The starting design is a nanobody (VHH) of 112 residues, set against a mostly helical surface of a polymerase beta nucleotidyltransferase domain-containing protein from the Parcubacteria group.

Target sequence: MTLEELKYKTKPVFDKYRIKYAGVFGSFARGEEKKDSDMDIMIDYHRPFSLLDLIGLENALKDLLQKKVDIVTENGASKYMKSGMLKDLKVFYGSR

Starting design: EVQLVESGGGLVQAGGSLRLSCVASGISSRLRSMAWYRQPPGNERDWVATIVSELLLYADSVKGRFTVSRDNAKNTLYLQMNSLEPEDTATYYCWDIVSDIWGQGTLVTVSS

This is the structural model for those sequences.
């Protein structure tokens, strides 16, 4: 799945949840994903944004992509791990 | 082999209504992640509506006039179009997002 396909499939859902940006990182961003790999996605959002919104977003992305997604919010990432995530980050929705 | 077949298009006067159908064949699908797109003559394909999980999402241009529904027993996705305007003239496509399969399209022409 290309980043363009990913953008195209997910845009209405990210619009719904008022997501500021979304990007892939980890193995998908490096082109090293395996068939069963989870997709690692970093997001930021416009407030308000509740835990229920995050769960709803995750469930919708899982259904759209038929794949487990691991969502990390920019504010929720550990500062010690964030630099590695950002290094690989490929934004496919919105702008950081 | 998975196929999507749209039907229900035709010529209708402004203010009228049409119901489009999209029948999925070749799979026993729940139609969980589906969309409607349209391509006006001479223009790019525009998003109309998406159904995913428990979400029904509509483009601003069709909110309040169009309704998506599904009948899983019939493997059919519907687009109910009310208060049609000449600007709704387009070929309408259904899209199975998971399999990335598009139907062939059904033409809707709205005359003034």
């Amino acid at each position: 799945m290309t980043l363009e396909e990913l953008k195209y499939k997910t845009k209405p859902v990210f619009d719904k949840y008022r997501i500021k940006y979304a990007g892939v990182f980890g193995s998908f961003a490096r082109g090293e994903e395996k068939k069963d790999s989870d997709m690692d996605i970093m997001i930021d959002y416009h407030r308000p944004f509740s835990l229920l919104d995050l769960i709803g977003l995750e469930n919708a992305l899982k259904d759209l992509l038929q794949k487990k997604v691991d969502i990390v919010t920019e504010n929720g990432a550990s500062k010690y791990m964030k630099s590695g995530m950002l290094k690989d980050l490929k934004v496919f929705y919105g702008s950081r | 082999e998975v196929q999507l077949v749209e039907s229900g298009g035709g010529l209708v006067q402004a203010g009228g209504s049409l119901r489009l159908s999209c029948v999925a064949s070749g799979i026993s699908s729940r139609l969980r992640s589906m969309a409607w797109y349209r391509q006006p003559p001479g223009n790019e394909r525009d998003w109309v509506a998406t159904i995913v999980s428990e979400l029904l999402l509509y483009a601003d241009s069709v909110k309040g006039r169009f309704t998506v529904s599904r009948d899983n027993a019939k493997n059919t996705l519907y687009l109910q179009m009310n208060s049609l305007e000449p600007e709704d003239t387009a070929t309408y496509y259904c899209w199975d997002i998971v399999s990335d399969i598009w139907g062939q399209g059904t033409l809707v022409t709205v005359s003034s």

Residues are numbered sequentially along each chain, without an antibody numbering scheme. All structures and outcomes here are computed predictions, untested by experiment.

In CDR1, the binder's R32 forms a salt bridge with target D63, and S33 hydrogen bonds to that residue's backbone. In CDR2, V52 rests on target A60 and L64, S53 hydrogen bonds to D63, L55 meets Y17, and L57 lies across P12, V13 and K16. From CDR3, W95 covers target Y8 and K9, I97 contacts K9 and L64, V98 touches Q66, and D100 sits near the similarly charged E5. The framework's W47 and W102 lean on target P12 and Y8, respectively.

Each design mutates the baseline, the best sequence so far, and is compared with it.

## Design 1: position 57

Mutating L to F at position 57 brings a large predicted loss. The leucine fits against target P12, V13 and K16, whereas the phenylalanine variant cannot be placed reliably on the target. Both residues are hydrophobic, so the rigid ring may simply be the wrong shape.

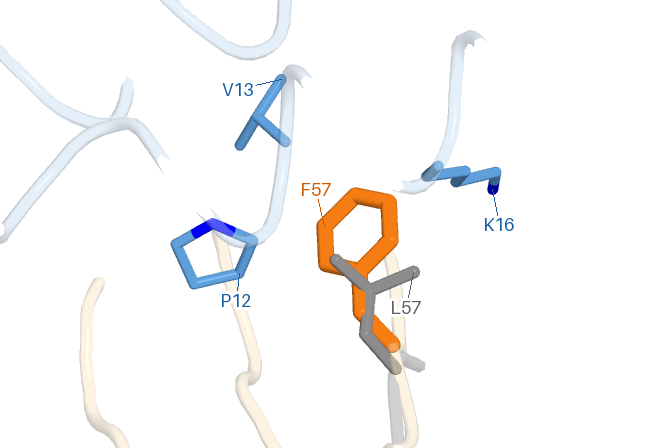
L to F at position 57 beside target P12, V13 and K16, with the old side chain gray, the new one orange and target residues blue. These views use one predicted model apiece and draw its polar contacts as dashes; the text goes by what most predictions agree on, which may be fewer bonds.

## Design 2: positions 50 and 53

Combining T to D at position 50 with S to G at position 53 is predicted to weaken binding. T50 only grazes target P12, S53 hydrogen bonds to target D63, and the variant has no dependable pose. A charge near proline or a more flexible loop could be responsible.

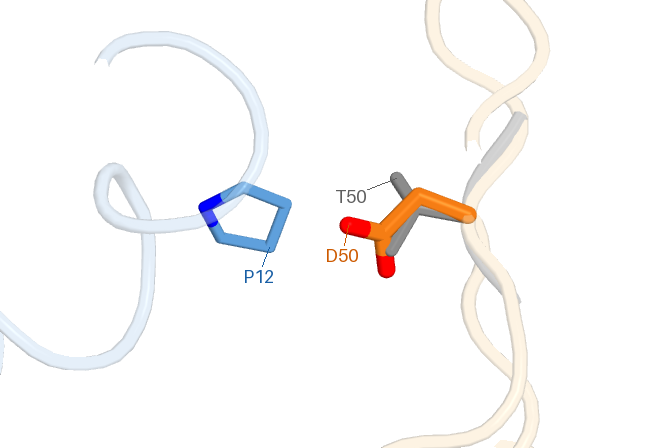
T to D at position 50 near target P12, with the variant laid onto the earlier design's pose.

## Design 3: position 33

For S to A at position 33, the predicted effect is positive. Serine's hydrogen bond to the backbone of target D63 gives way to alanine's contact with target L64. A small nonpolar group probably suits the edge of that leucine better than a hydroxyl does. This design becomes the baseline.

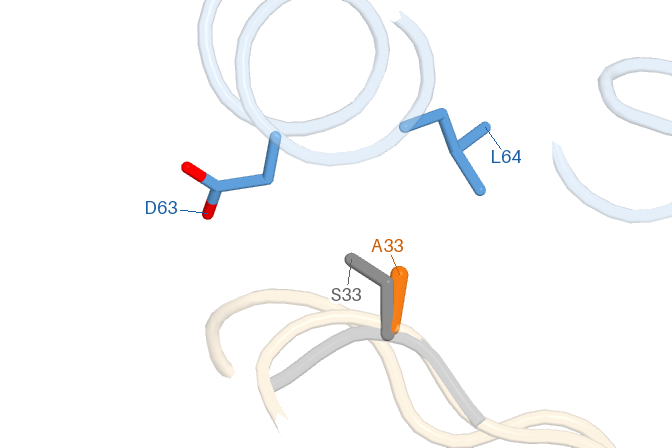
S to A at position 33, with target D63 and L64.

## Design 4: positions 32 and 100

R to K at position 32 and D to N at position 100 together yield a predicted gain, and both are carried forward. K32 gives up the salt bridge to target D63 and just brushes Q66. Neutral N100 stays near target E5 without aspartate's repulsion. That relief is a plausible explanation, although neither mutation is tested alone.

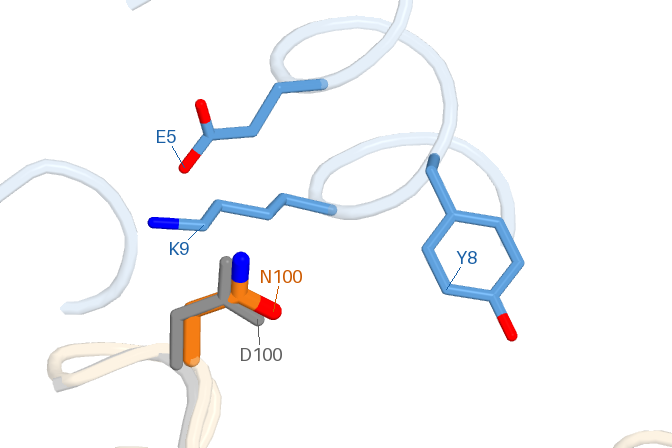
D to N at position 100, with target E5, Y8 and K9.

## Design 5: position 97

I to R at position 97 is predicted to weaken binding severely. Isoleucine lies against target K9 and L64 while its backbone hydrogen bonds to K9; with arginine, no convincing complex emerges. A positive charge is presumably unwelcome between a lysine and a leucine.

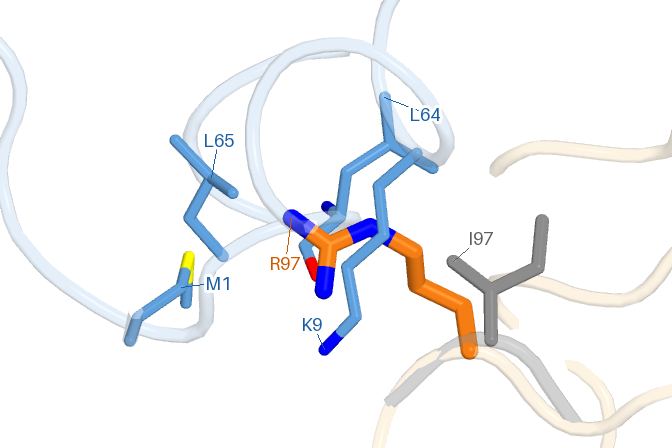
I to R at position 97, laid onto the earlier design's pose near target K9 and L64.

## Design 6: position 57

With L to S at position 57, the predicted effect is strongly negative. The variant's placement becomes uncertain. Serine is probably too short and polar to replace leucine over target P12, V13 and the aliphatic stem of K16.

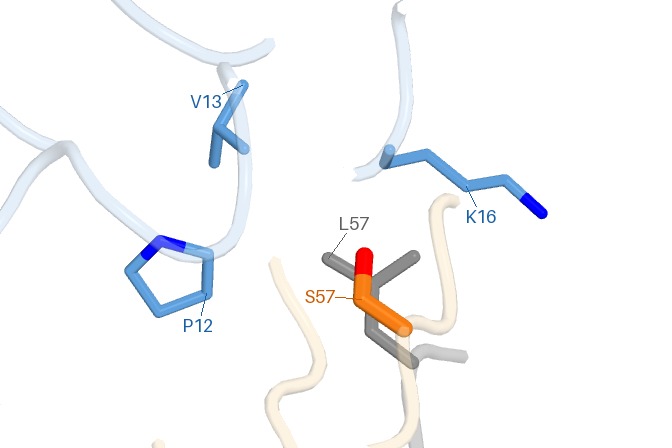
L to S at position 57, with target P12, V13 and K16.

## Design 7: position 52

A predicted loss follows V to I at position 52. Isoleucine keeps the contact with target L64 but loses A60. Nearby, the binder's L55 shifts from target Y17 to K16, and S53 loses a hydrogen bond to the backbone of target N59. One extra carbon seems enough to displace CDR2.

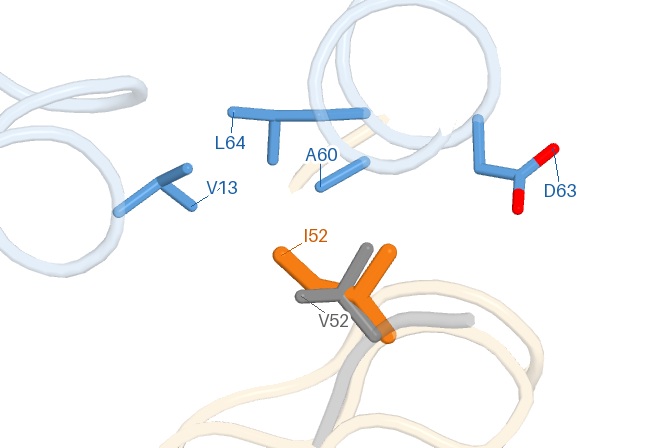
V to I at position 52, with target V13, A60, D63 and L64.

## Design 8: position 33

A to M at position 33 produces a large predicted loss. Alanine sits against target L64, but the methionine variant finds no reliable pose. The longer side chain likely exceeds the available space, so the earlier gain here appears to depend on staying small.

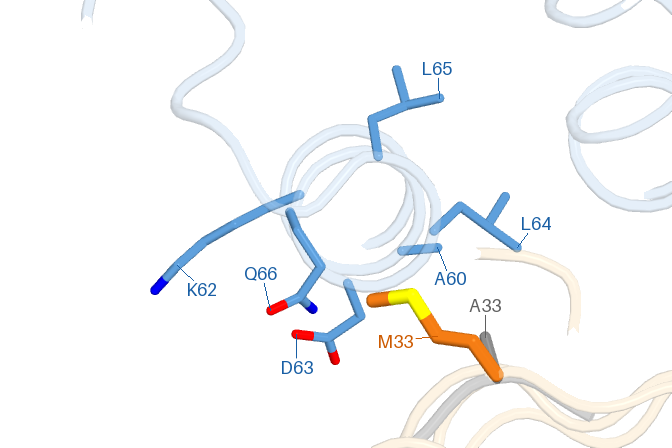
A to M at position 33, laid onto the earlier design's pose near target D63 and L64.

## Design 9: positions 52 and 55

V to Y at position 52, paired with L to V at position 55, is predicted to weaken binding greatly. No trustworthy arrangement remains. Tyrosine may crowd target A60 and L64, and valine may fall short of target Y17, but the two effects cannot be separated.

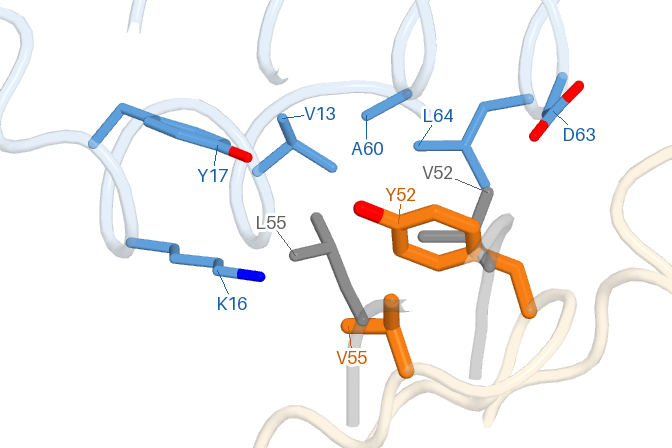
V to Y at position 52 and L to V at position 55, with target Y17, A60 and L64 among the residues drawn.

## Design 10: positions 55 and 98

The predicted effect of L to M at position 55 with V to D at position 98 is strongly negative. The original residues contact target Y17 and Q66, respectively, and the variant cannot be positioned with confidence. Methionine's flexibility or aspartate's charge, in the vicinity of target D63, could be at fault.

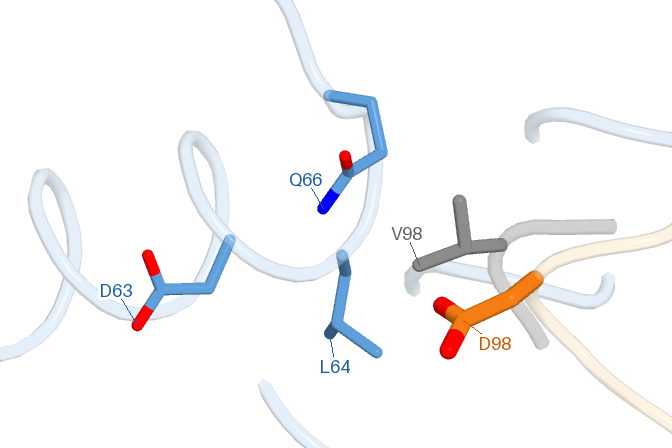
V to D at position 98, with target D63, L64 and Q66.

## Design 11: position 98

V to A at position 98 is predicted to strengthen binding. Alanine retains the contact with target Q66, and its backbone now hydrogen bonds to target K9. Removing valine's branches may let CDR3 settle closer to the lysine. The mutation joins the baseline.

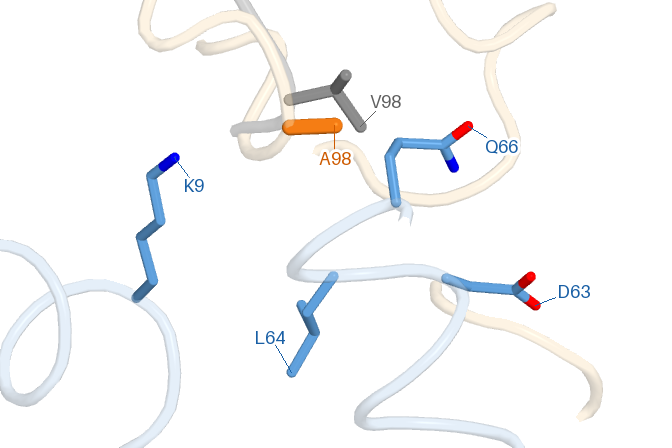
V to A at position 98, with target K9, D63, L64 and Q66.

## Design 12: position 57

Changing L to T at position 57 gives a large predicted loss, leaving the pose unresolved. Threonine offers a methyl group but probably lacks leucine's nonpolar reach across target P12, V13 and K16. Together with phenylalanine and serine, it suggests that both shape and hydrophobicity matter here.

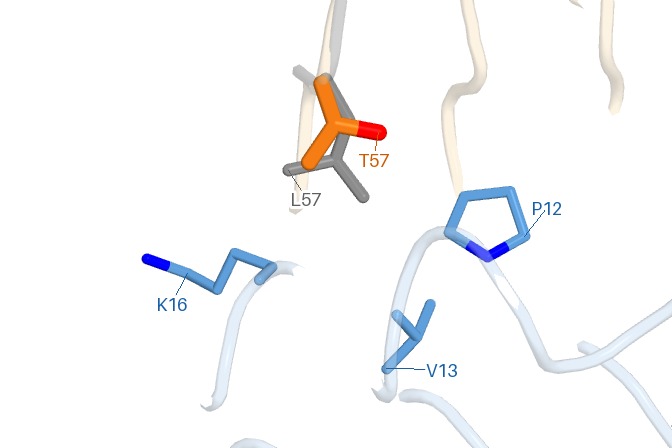
L to T at position 57, laid onto the earlier design's pose beside target P12, V13 and K16.

## Design 13: position 54

E to G at position 54 leaves predicted binding essentially unchanged. Neither residue makes a lasting contact with the target, which fits the lack of effect. The baseline keeps E54.

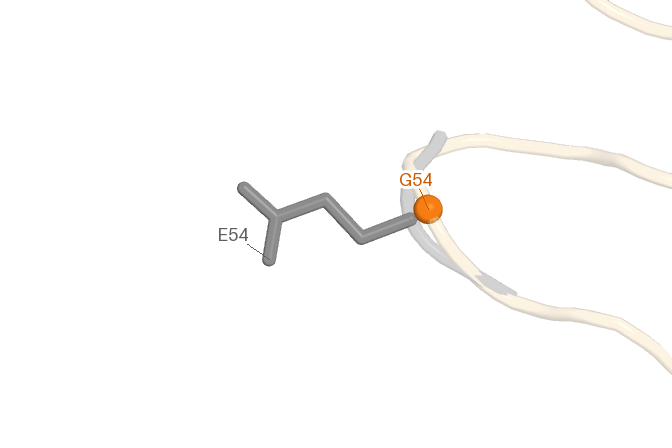
E to G at position 54, with no target residue close enough to be drawn.

## Design 14: positions 98 and 100

Reverting A to V at position 98 and N to D at position 100 causes a large predicted loss. V98 still touches target Q66 but lacks the backbone hydrogen bond to K9, and D100 again places a negative charge by target E5. The binder's Y37 also loses contact with target Y8. Both reversions may contribute.

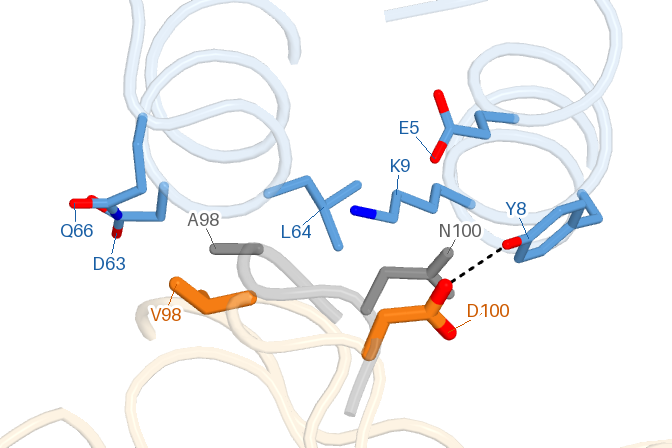
A to V at position 98 and N to D at position 100, with target E5, Y8, K9 and Q66 among the residues drawn.

## Design 15: position 53

For S to A at position 53, the predicted effect is neutral, and the baseline retains serine. Alanine gives up the hydrogen bond to target D63 and only skims N59, A60 and D63. That bond therefore seems dispensable, and its removal alone is unlikely to explain design 2.

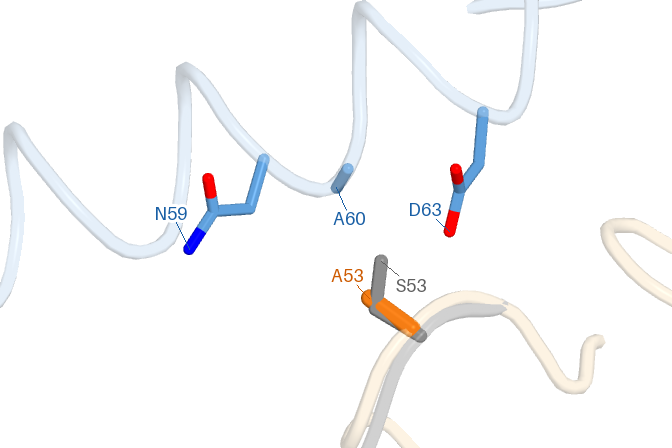
S to A at position 53, with target N59, A60 and D63.

## Design 16: position 52

V to N at position 52 is predicted to weaken binding sharply. The complex is no longer modelled with confidence. Asparagine is close to valine in size, but its amide probably finds poor partners against nonpolar target A60 and L64.

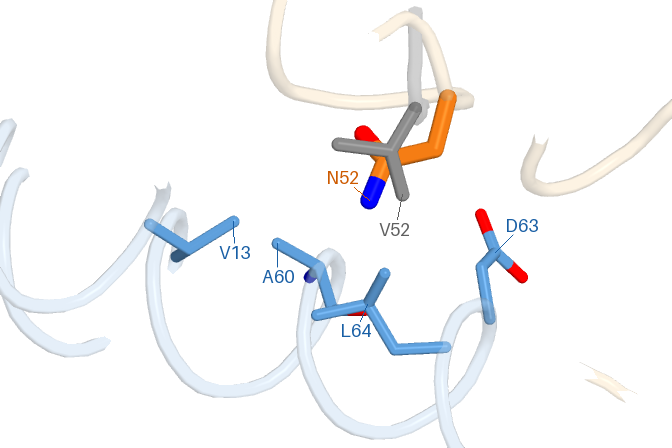
V to N at position 52, laid onto the earlier design's pose near target A60 and L64.

## Design 17: positions 97 and 100

A large predicted loss accompanies I to L at position 97 with N to E at position 100. The variant has no settled pose. Leucine's different branching may fit target K9 and L64 less well, while glutamate restores a negative charge near target E5. Either could account for the result.

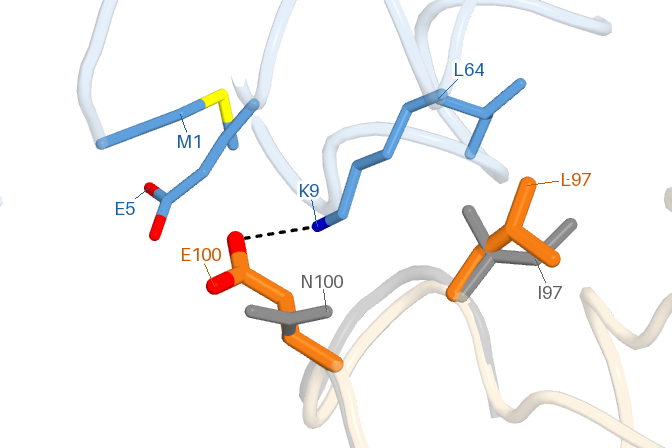
I to L at position 97 and N to E at position 100, with target M1, E5, K9 and L64.

## Design 18: position 55

L to W at position 55 has a strongly negative predicted effect. Leucine rests on target Y17, whereas the tryptophan variant cannot be placed securely. Although aromatic rings can stack, the indole may be too bulky for this spot.

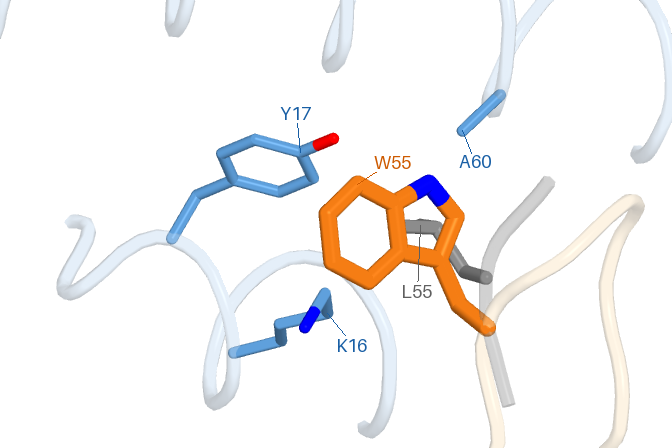
L to W at position 55, with target K16, Y17 and A60.

## Design 19: position 97

Mutating I to P at position 97 leads to a large predicted loss. Proline keeps the backbone hydrogen bond to target K9 and still touches L64, but no longer lies along K9. Neighboring A98 also loses its own backbone bond to that lysine, suggesting that the ring constrains CDR3 unfavorably.

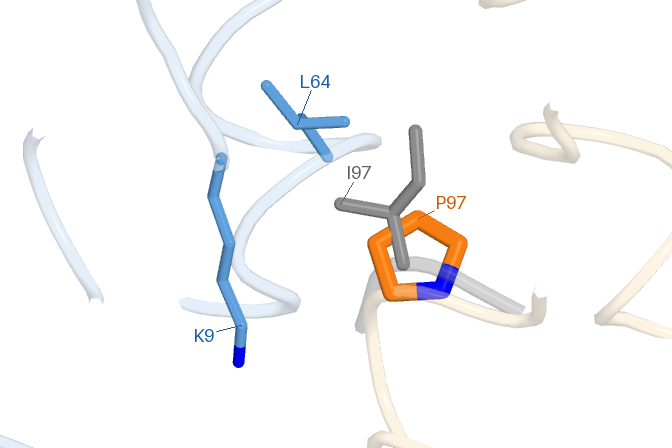
I to P at position 97, with target K9 and L64.

## The final design and the target's preferences

The best overall is design 11, which carries R to K at position 32, S to A at position 33, V to A at position 98 and D to N at position 100. It shows a large predicted gain over the start, with moderate confidence in the modelled interface.

Final design: EVQLVESGGGLVQAGGSLRLSCVASGISSRLKAMAWYRQPPGNERDWVATIVSELLLYADSVKGRFTVSRDNAKNTLYLQMNSLEPEDTATYYCWDIASNIWGQGTLVTVSS

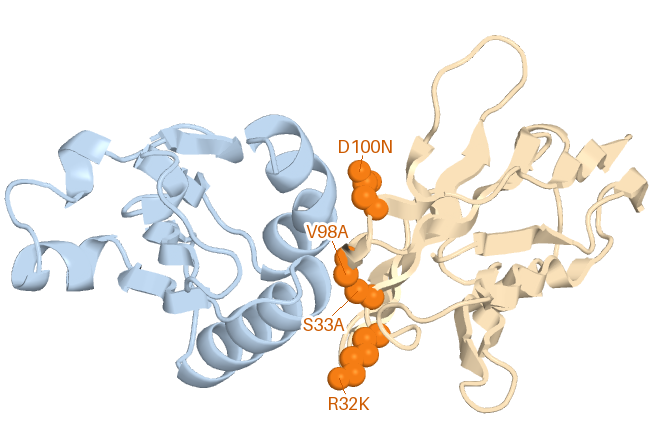
The final complex, with the target pale blue, the binder pale orange and side chains that differ from the start as orange spheres.

The predictions favor closely fitting aliphatic side chains at the heart of the interface: the binder's L57 over target P12, V13 and K16, V52 on A60 and L64, L55 on Y17, and I97 against K9 and L64. Around them, the binder's Y37, W47, W95 and W102 cover target Y8, K9 and P12, although no mutation tests these aromatics.

Alanine is favored at binder position 33, beside target L64, and at position 98, where the backbone can join that of I97 in hydrogen bonding to target K9. Neutral N100 appears preferable to an acid near target E5, though that evidence comes from paired mutations. K32, which rests against target D63 in the final model, is likewise never tested alone. Position 53 tolerates alanine, and position 54 tolerates glycine.

The predictions argue against added bulk at binder positions 33, 52, 55 and 57, polar or charged side chains at 52, 57 and 97, and proline at 97.